The target was PurS, a subunit of the purine biosynthesis enzyme phosphoribosylformylglycinamidine synthase, from an unclassified Synechococcus.

Target sequence: MPRFKARVLVHLRPSVLDPAGEATRSAAARLGIEGLQRLRIGKAVEMELEAPDEQEARRRLELLSDRLLANPVIEDWSLELDKP

The site spanned a strand running from E75 to L81, the loop leading into it, a neighboring helical stretch from R58 to R67, and the strand and loop around H11 and R13.

The binder was a 125-residue nanobody, numbered here sequentially along its chain. All structures and binding effects below are model predictions, not experimental findings.

Starting nanobody: QVQLVETGGGLVQTGGSLRLSCKASGRIVIFRATGWFRQAPGKERDFVAKITSYESITTYADSVKGRFTISRDNASNMVYLLMNNLKPEDTAVYYCAANGPSDTDARSPEDYEYWGQGTQVTVSS

A model of the two together, with the target as the first chain:
Amino acid sequence: MPRFKARVLVHLRPSVLDPAGEATRSAAARLGIEGLQRLRIGKAVEMELEAPDEQEARRRLELLSDRLLANPVIEDWSLELDKP
Amino acid sequence: QVQLVETGGGLVQTGGSLRLSCKASGRIVIFRATGWFRQAPGKERDFVAKITSYESITTYADSVKGRFTISRDNASNMVYLLMNNLKPEDTAVYYCAANGPSDTDARSPEDYEYWGQGTQVTVSS
């Protein structure tokens, strides 16, 4: 079976406050880093999946992302899928 | 970086049809939701339609229900907006937007992370 490499990025929706991001932006200013207008923190989930084809790999990874990896109330996800 | 590319805009007479297409350039990137907004001159960007990646749930603005259809083609990683029975008030720049919420009530531009450059749709009398 083909082996697919994928990365899912999970982050808070733009309209949701990100206290860790704001704390980091404030700390950066105290460190002397100027010009940071916006800083948001998320997570990347890297994985490898064996599947019969790209369509099935995509279906399984979409399910995983939407039902398990992201909190649907406050988070968004995006999926990068490498071609074998 | 992810770039969205819209195609299919143009000039059409009242009652006509157009199909807009949206594709992420480069690698295959699948977003939780993809949608269309439009902006007439001097106005704010207004929600038109969205479709979710998982389950393909569609949501439409009231002004376009029954006339517009949003769809996905997973093989080509394309999102389409089929616009039928076009009216002069549909004239606008149409923007593809990606990675928005799946909530049917969340229709604000600020909820979407990625945007295309827009394609002009002009509906003549």

This starting design had no reliable pose on the target. Each variant was compared with its parent, the best design up to that point. Mutated positions always belong to the nanobody.

The first variant changed I to T at position 28, R to S at 32 and N to W at 99. The predicted effect was strongly positive, and it became the parent. A defined pose appeared, with S32 in CDR1 pairing backbone to backbone with target W77. In CDR3, W99 lay across target L9, H11 and D76 to S78, hydrogen bonding to H11 and the W77 backbone. T28 only grazed the target. A small serine may have let the backbones approach, though no mutation was tested alone.

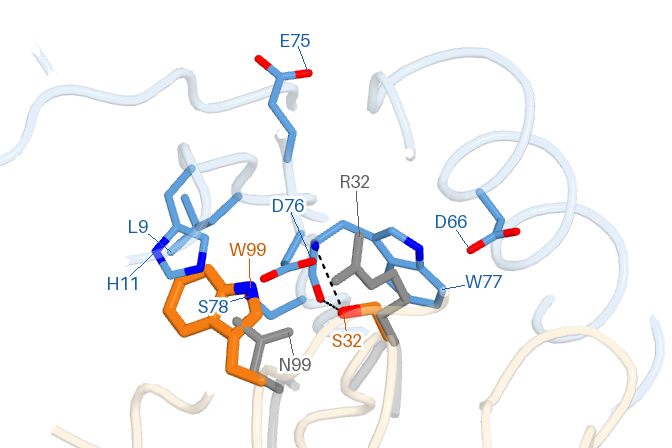
R to S at 32 and N to W at 99 near target H11, D76 and W77, with old side chains gray, new ones orange and target residues blue. In every panel, a dashed line is a polar contact in that particular model; a bond that most other predictions lack is treated as absent in the text.

Changing R to Y at position 27, S to Y at 32 and G to E at 100 was predicted to weaken binding greatly. No dependable pose remained. Tyrosine could not reproduce R27's salt bridge to target E80, and the other mutations plausibly crowded target W77 and brought a negative charge near target D76.

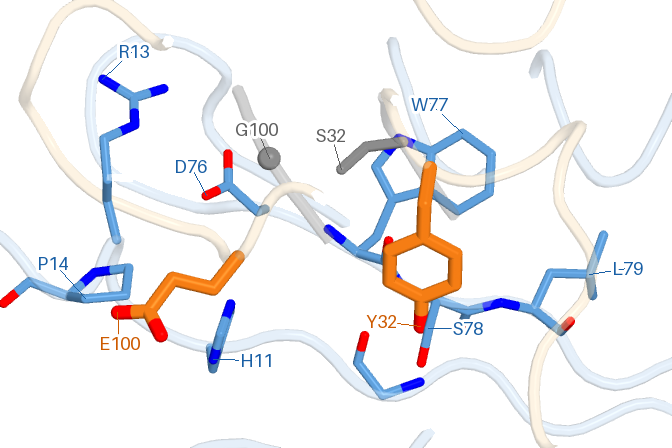
S to Y at 32 and G to E at 100, overlaid on the parent's pose near target D76 and W77.

Next came A to S at position 33, T to S at 104 and E to R at 113. These were predicted to be helpful and were carried forward. Neither serine made steady contact. At 113, glutamate had paired with target R38, whereas arginine formed a salt bridge with D76 and hydrogen bonded to the L12 backbone, a likely source of the gain. Nanobody D103 also picked up a backbone bond with target P72.

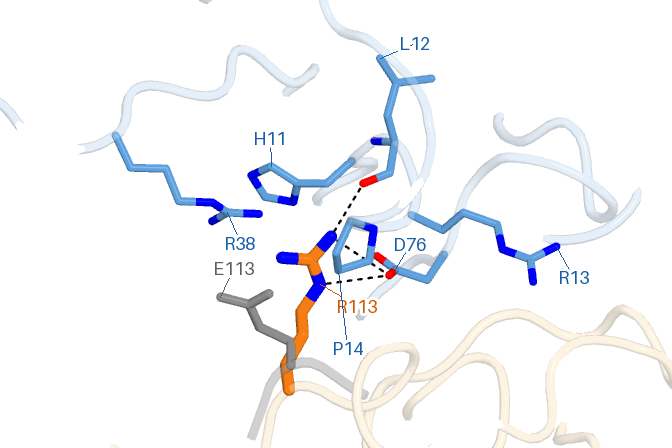
E to R at 113 beside target H11, L12, R38 and D76.

For F to Y at position 31, Y to E at 54 and P to A at 101, the predicted effect was strongly negative. The model could no longer place the nanobody reliably. In the parent, F31 had rested on target S78, P101 on R13, and CDR2's Y54 on helix residues E62, L63, D66 and R67. Glutamate probably suited that partly acidic patch poorly.

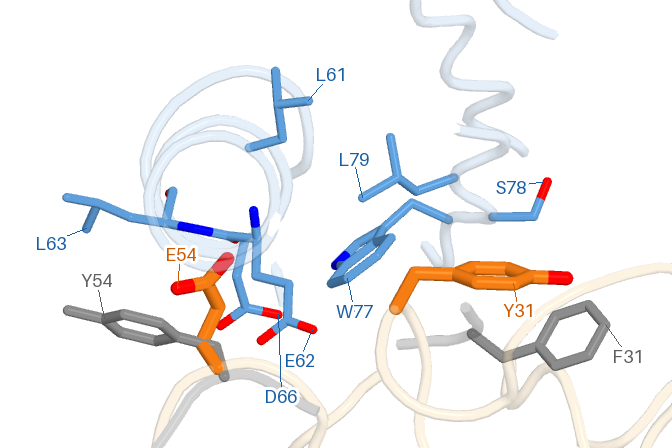
Y to E at 54 and F to Y at 31, overlaid on the parent's pose near target E62, D66 and S78.

A variant with R to I at position 27, Y to S at 54 and R to K at 113 was predicted to be very harmful. Its pose was also uncertain. It gave up the charge facing target E80 and the ring covering the helix, while lysine offered fewer hydrogen bond donors than arginine.

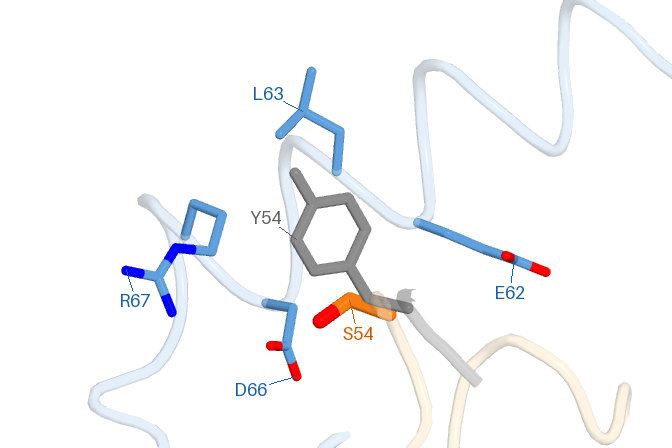
Y to S at 54, overlaid on the parent's pose beside target E62, L63, D66 and R67.

Mutating T to H at position 28, G to P at 100 and R to G at 113 was predicted to weaken binding substantially. H28 and P100 made only glancing contacts, like their predecessors. The clearest loss was at 113, where glycine kept none of arginine's interactions with target H11, L12 and D76.

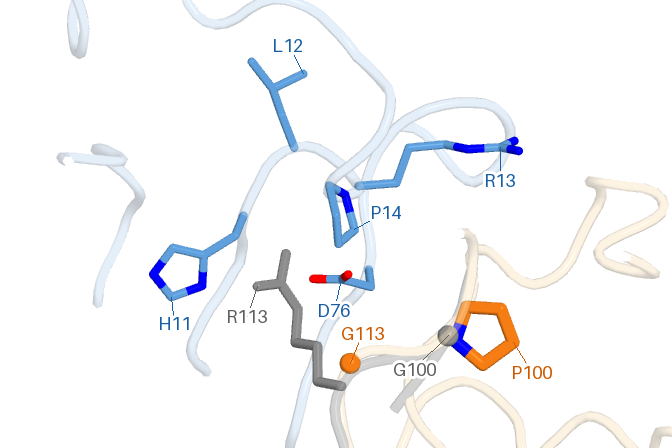
R to G at 113 and G to P at 100 near target H11, L12 and D76.

The combination of V to E at position 29, S to N at 32 and R to N at 113 had a large negative predicted effect. V29 had leaned on target E80, so glutamate put like charges together. N32 kept the backbone pairing and added a hydrogen bond to target D76, but N113 lost the salt bridge to that residue and rested on P14 instead.

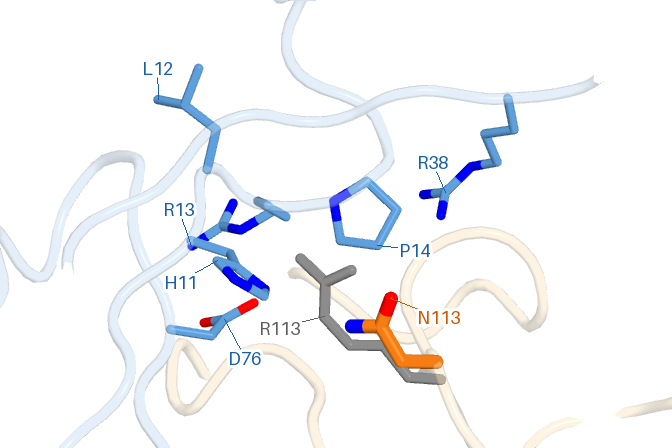
R to N at 113 near target H11, P14 and D76.

Another variant carried S to F at position 32, S to K at 53 and S to W at 102. It was predicted to be very harmful. The pose shifted, and F32 lost the backbone pairing with target W77. K53 reached target D76, but the serines' hydrogen bonds from 53 to E62 and from 102 to D66 disappeared. The larger side chains may not have fitted the original arrangement.

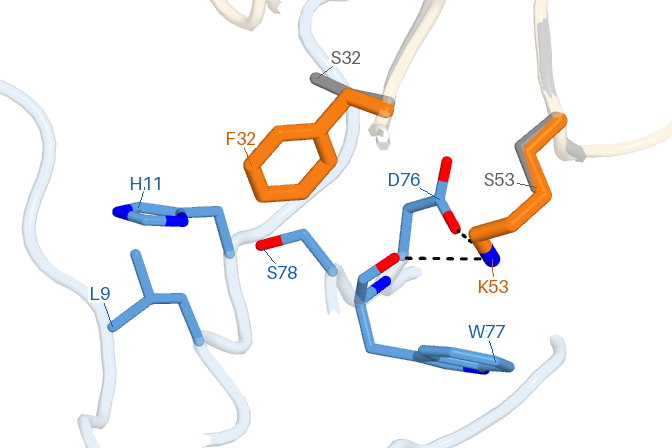
S to F at 32 and S to K at 53 near target D76 and W77, with the parent overlaid on the new pose.

With S to N at position 53, Y to R at 54 and G to R at 100, binding was predicted to weaken sharply. Again the nanobody moved. R54 gained a salt bridge to target D66 and several bonds to the target backbone, but sat near the positive R13. Meanwhile N53 lost the bond to target E62, and S32 came unpaired from W77. The new polar contacts apparently could not compensate.

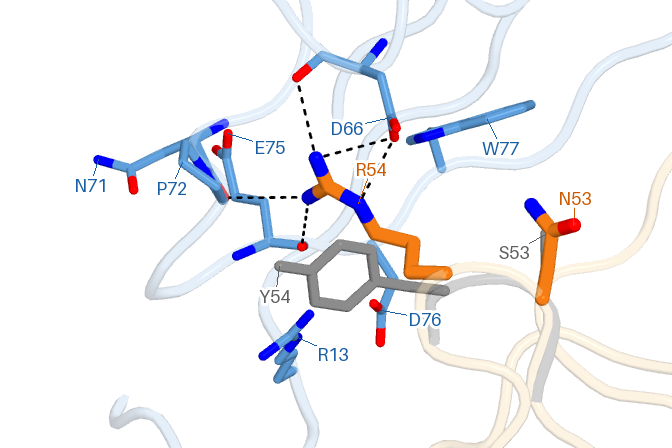
Y to R at 54 and S to N at 53 near target R13, D66 and W77, with the parent overlaid on the new pose.

Then came S to G at position 56, W to G at 99 and Y to W at 112. The predicted effect was positive, making this the new parent. G56 made no steady contact, W112 just brushed target P14, and glycine surrendered nearly all of W99's interactions. However, P101 now reached target I74 and E75, and S32 rested on D76. Removing the bulky ring may have let the loops settle closer.

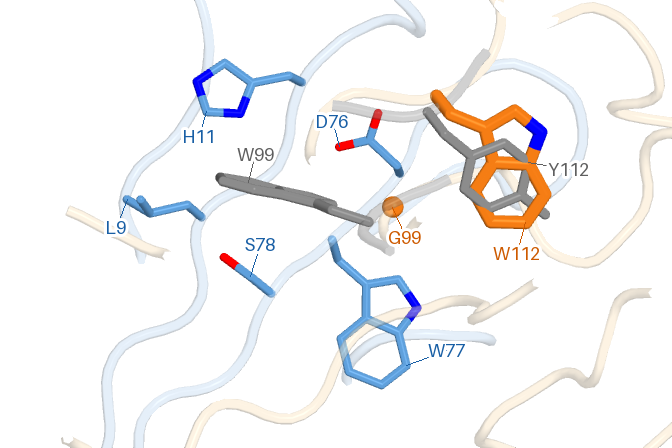
W to G at 99 and Y to W at 112, with target L9, H11 and D76 to S78.

Changing R to Y at position 27, S to Q at 104 and E to I at 110 was predicted to be very harmful. No trustworthy pose emerged. Besides removing the charge opposite target E80, it altered two residues holding the target's loop: S104 had hydrogen bonded to R13, and E110 had paired its backbone with S15.

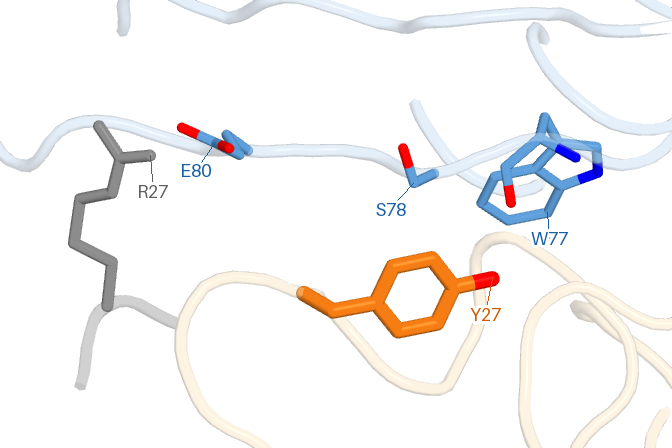
R to Y at 27, overlaid on the parent's pose near target E80.

The predicted effect of S to N at position 53, P to H at 101 and D to E at 111 was strongly negative. N53 and E111 preserved their predecessors' contacts, which cast suspicion on 101. Histidine hydrogen bonded to target R13 but abandoned proline's contacts with V73, I74 and E75, and neighboring S102 lost its backbone bond to target P72.

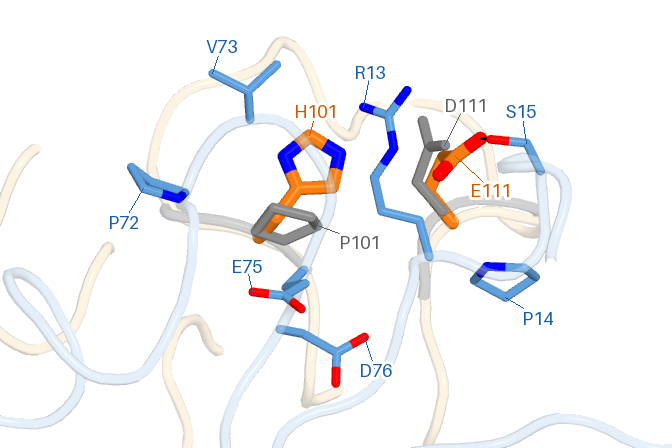
P to H at 101 and D to E at 111 near target R13, S15, V73 and E75.

A variant with S to Q at position 32, G to Y at 99 and D to Y at 111 was predicted to weaken binding greatly. Q32 added hydrogen bonds, and Y99 covered much of the surface W99 once had. Yet Y111 lost aspartate's salt bridge to target R13 and hydrogen bond to S15, and P101 slipped off R13 and I74, perhaps outweighing those gains.

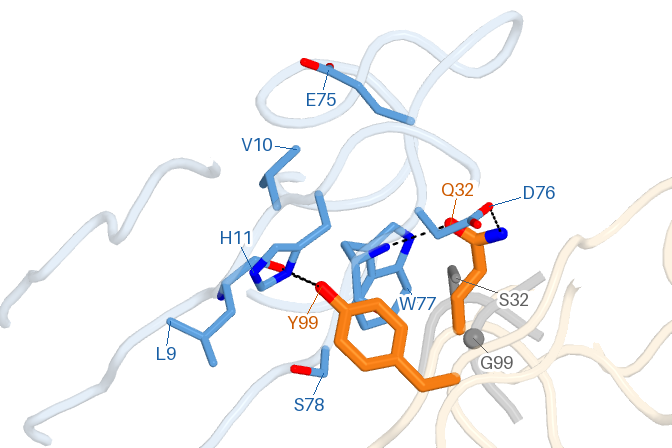
S to Q at 32 and G to Y at 99 near target H11, D76 and W77.

Replacing S with P at position 32, P with K at 101 and R with K at 113 had a large negative predicted effect. Proline has no backbone NH, and the pairing with target W77 vanished. K101 placed a positive charge beside target R13. K113 bonded to target H11 but missed D76, suggesting that charge alone was insufficient there.

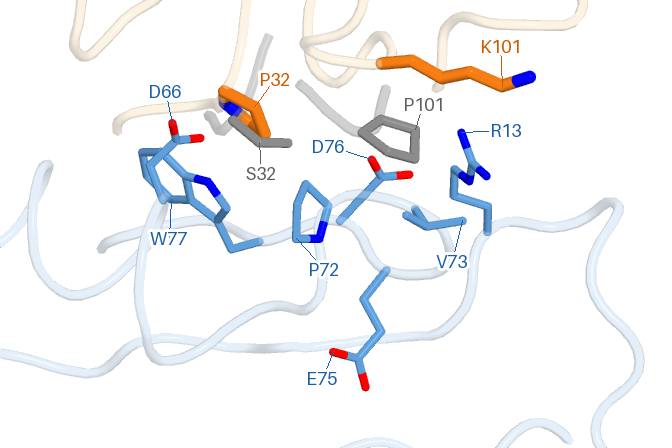
P to K at 101 and S to P at 32 near target R13, D76 and W77.

Mutating F to I at position 31, P to I at 101 and S to L at 102 was predicted to be very harmful. The pose became uncertain. Leucine could not supply S102's side-chain bond to target D66, and losing proline's rigidity may have unsettled CDR3 against target P72 to E75.

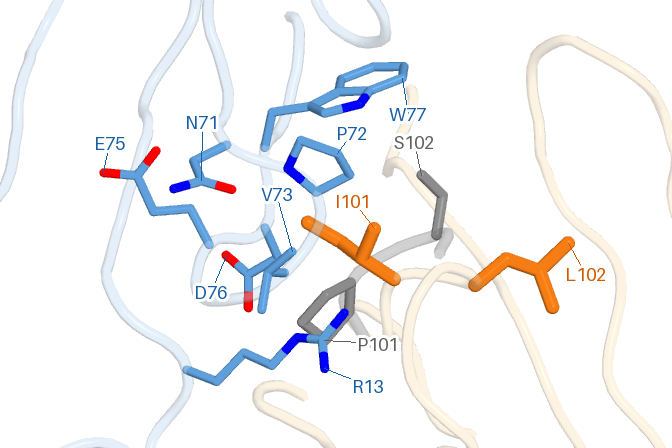
P to I at 101 and S to L at 102 near target R13, P72, V73 and E75.

For V to K at position 29, F to V at 31 and S to T at 104, binding was predicted to weaken considerably. Lysine might have complemented target E80, where V29 had rested, but no reliable pose formed. Losing the ring against target S78 was one possible cause, though the contacts could not settle it.

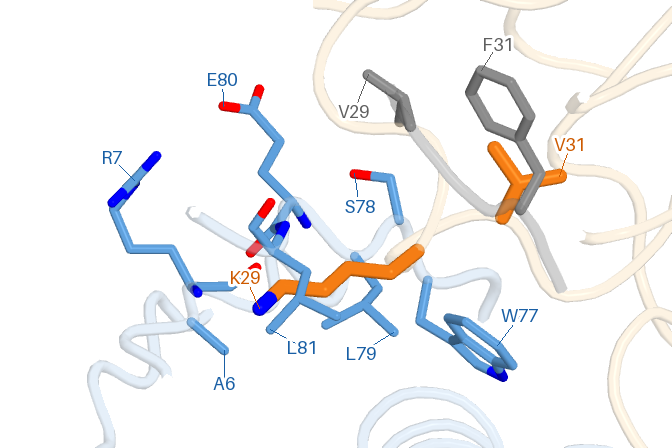
V to K at 29 and F to V at 31, overlaid on the parent's pose near target S78 and E80.

The combination of S to K at position 32, E to G at 55 and G to Y at 99 was predicted to be very harmful. K32 kept the backbone pairing and added a salt bridge to target D76, Y99 bonded to L9 and H11, and position 55 stayed uninvolved. The cost seemed to lie elsewhere, as the nanobody's framework residues R72 and N77 lost their links to target E62 and R58.

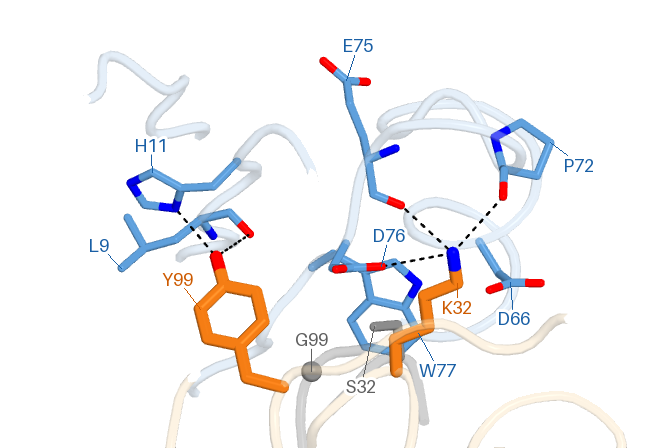
S to K at 32 and G to Y at 99 near target H11, D76 and W77.

Changing G to N at position 100, P to Y at 101 and D to K at 103 had a negative predicted effect, though a milder one. N100 still only grazed target D76, while Y101 kept R13 and E75 but lost V73 and I74. The charge reversal at 103 turned a salt bridge with target R67 into a likely repulsion, and its backbone bond to P72 disappeared.

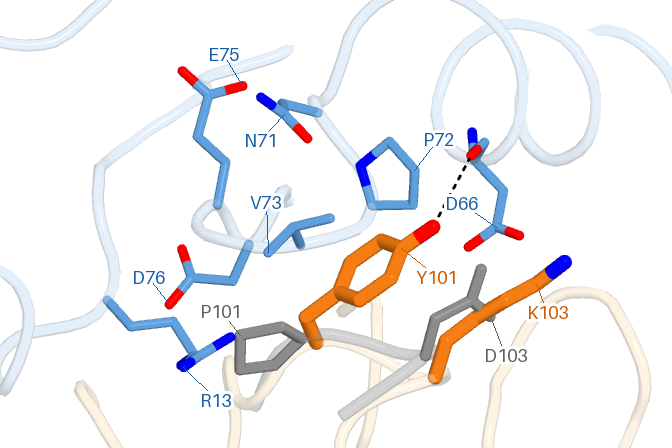
P to Y at 101 and D to K at 103 near target R13, P72 and V73.

With T to I at position 28, P to R at 101 and R to D at 113, the predicted effect was strongly negative. I28 gained a backbone bond with target L81, but R101 retained little of proline's packing. D113 bonded to target H11 and, being acidic, could not replace the salt bridge to D76.

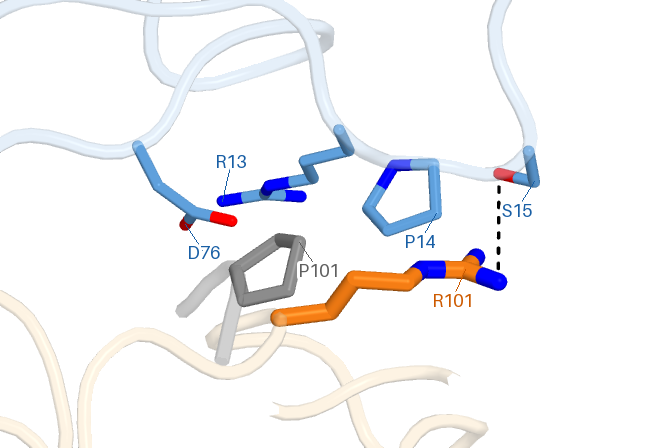
P to R at 101 near target R13 and D76, with the parent overlaid on the new pose.

The best design overall was therefore the variant that introduced G56, G99 and W112, on top of T28, S32, S33, S104 and R113. It had a confidently modelled interface and was predicted to bind far better than the start.

Final nanobody: QVQLVETGGGLVQTGGSLRLSCKASGRTVIFSSTGWFRQAPGKERDFVAKITSYEGITTYADSVKGRFTISRDNASNMVYLLMNNLKPEDTAVYYCAAGGPSDSDARSPEDWRYWGQGTQVTVSS

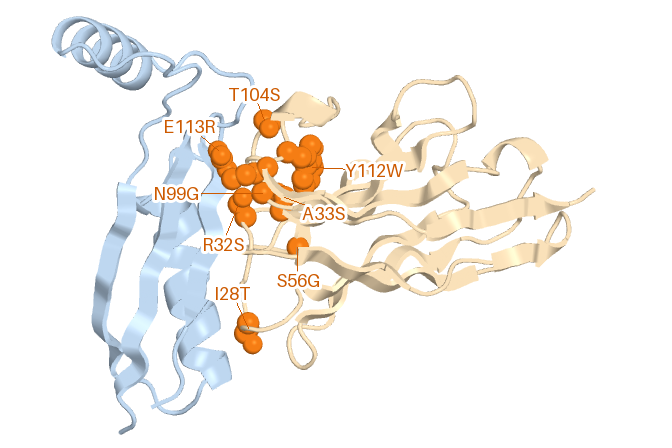
The final complex, with the target pale blue, the nanobody pale orange and side chains that differ from the start as orange spheres.

Because mutations came in groups, the preferences at single positions remain inferences. The predictions favored a CDR1 that paired with the target's strand, through I30 to L79 and a small serine at 32 to W77, with F31 against S78 and R27 opposite E80. On the target's helix, they favored an aromatic Y54, a small hydrogen-bonding S53 at E62, and framework support from R72 and N77.

In CDR3, the predictions favored compact residues, with glycine at 99 and 100, proline at 101 against target V73 to E75, and serine at 102 by D66. Around these sat matched charges: D103 for target R67, D111 for R13 and R113 for D76. They argued against bulk or proline at 32, replacing P101 or Y54, placing like charges together, and adding local contacts at the expense of those spread across the site.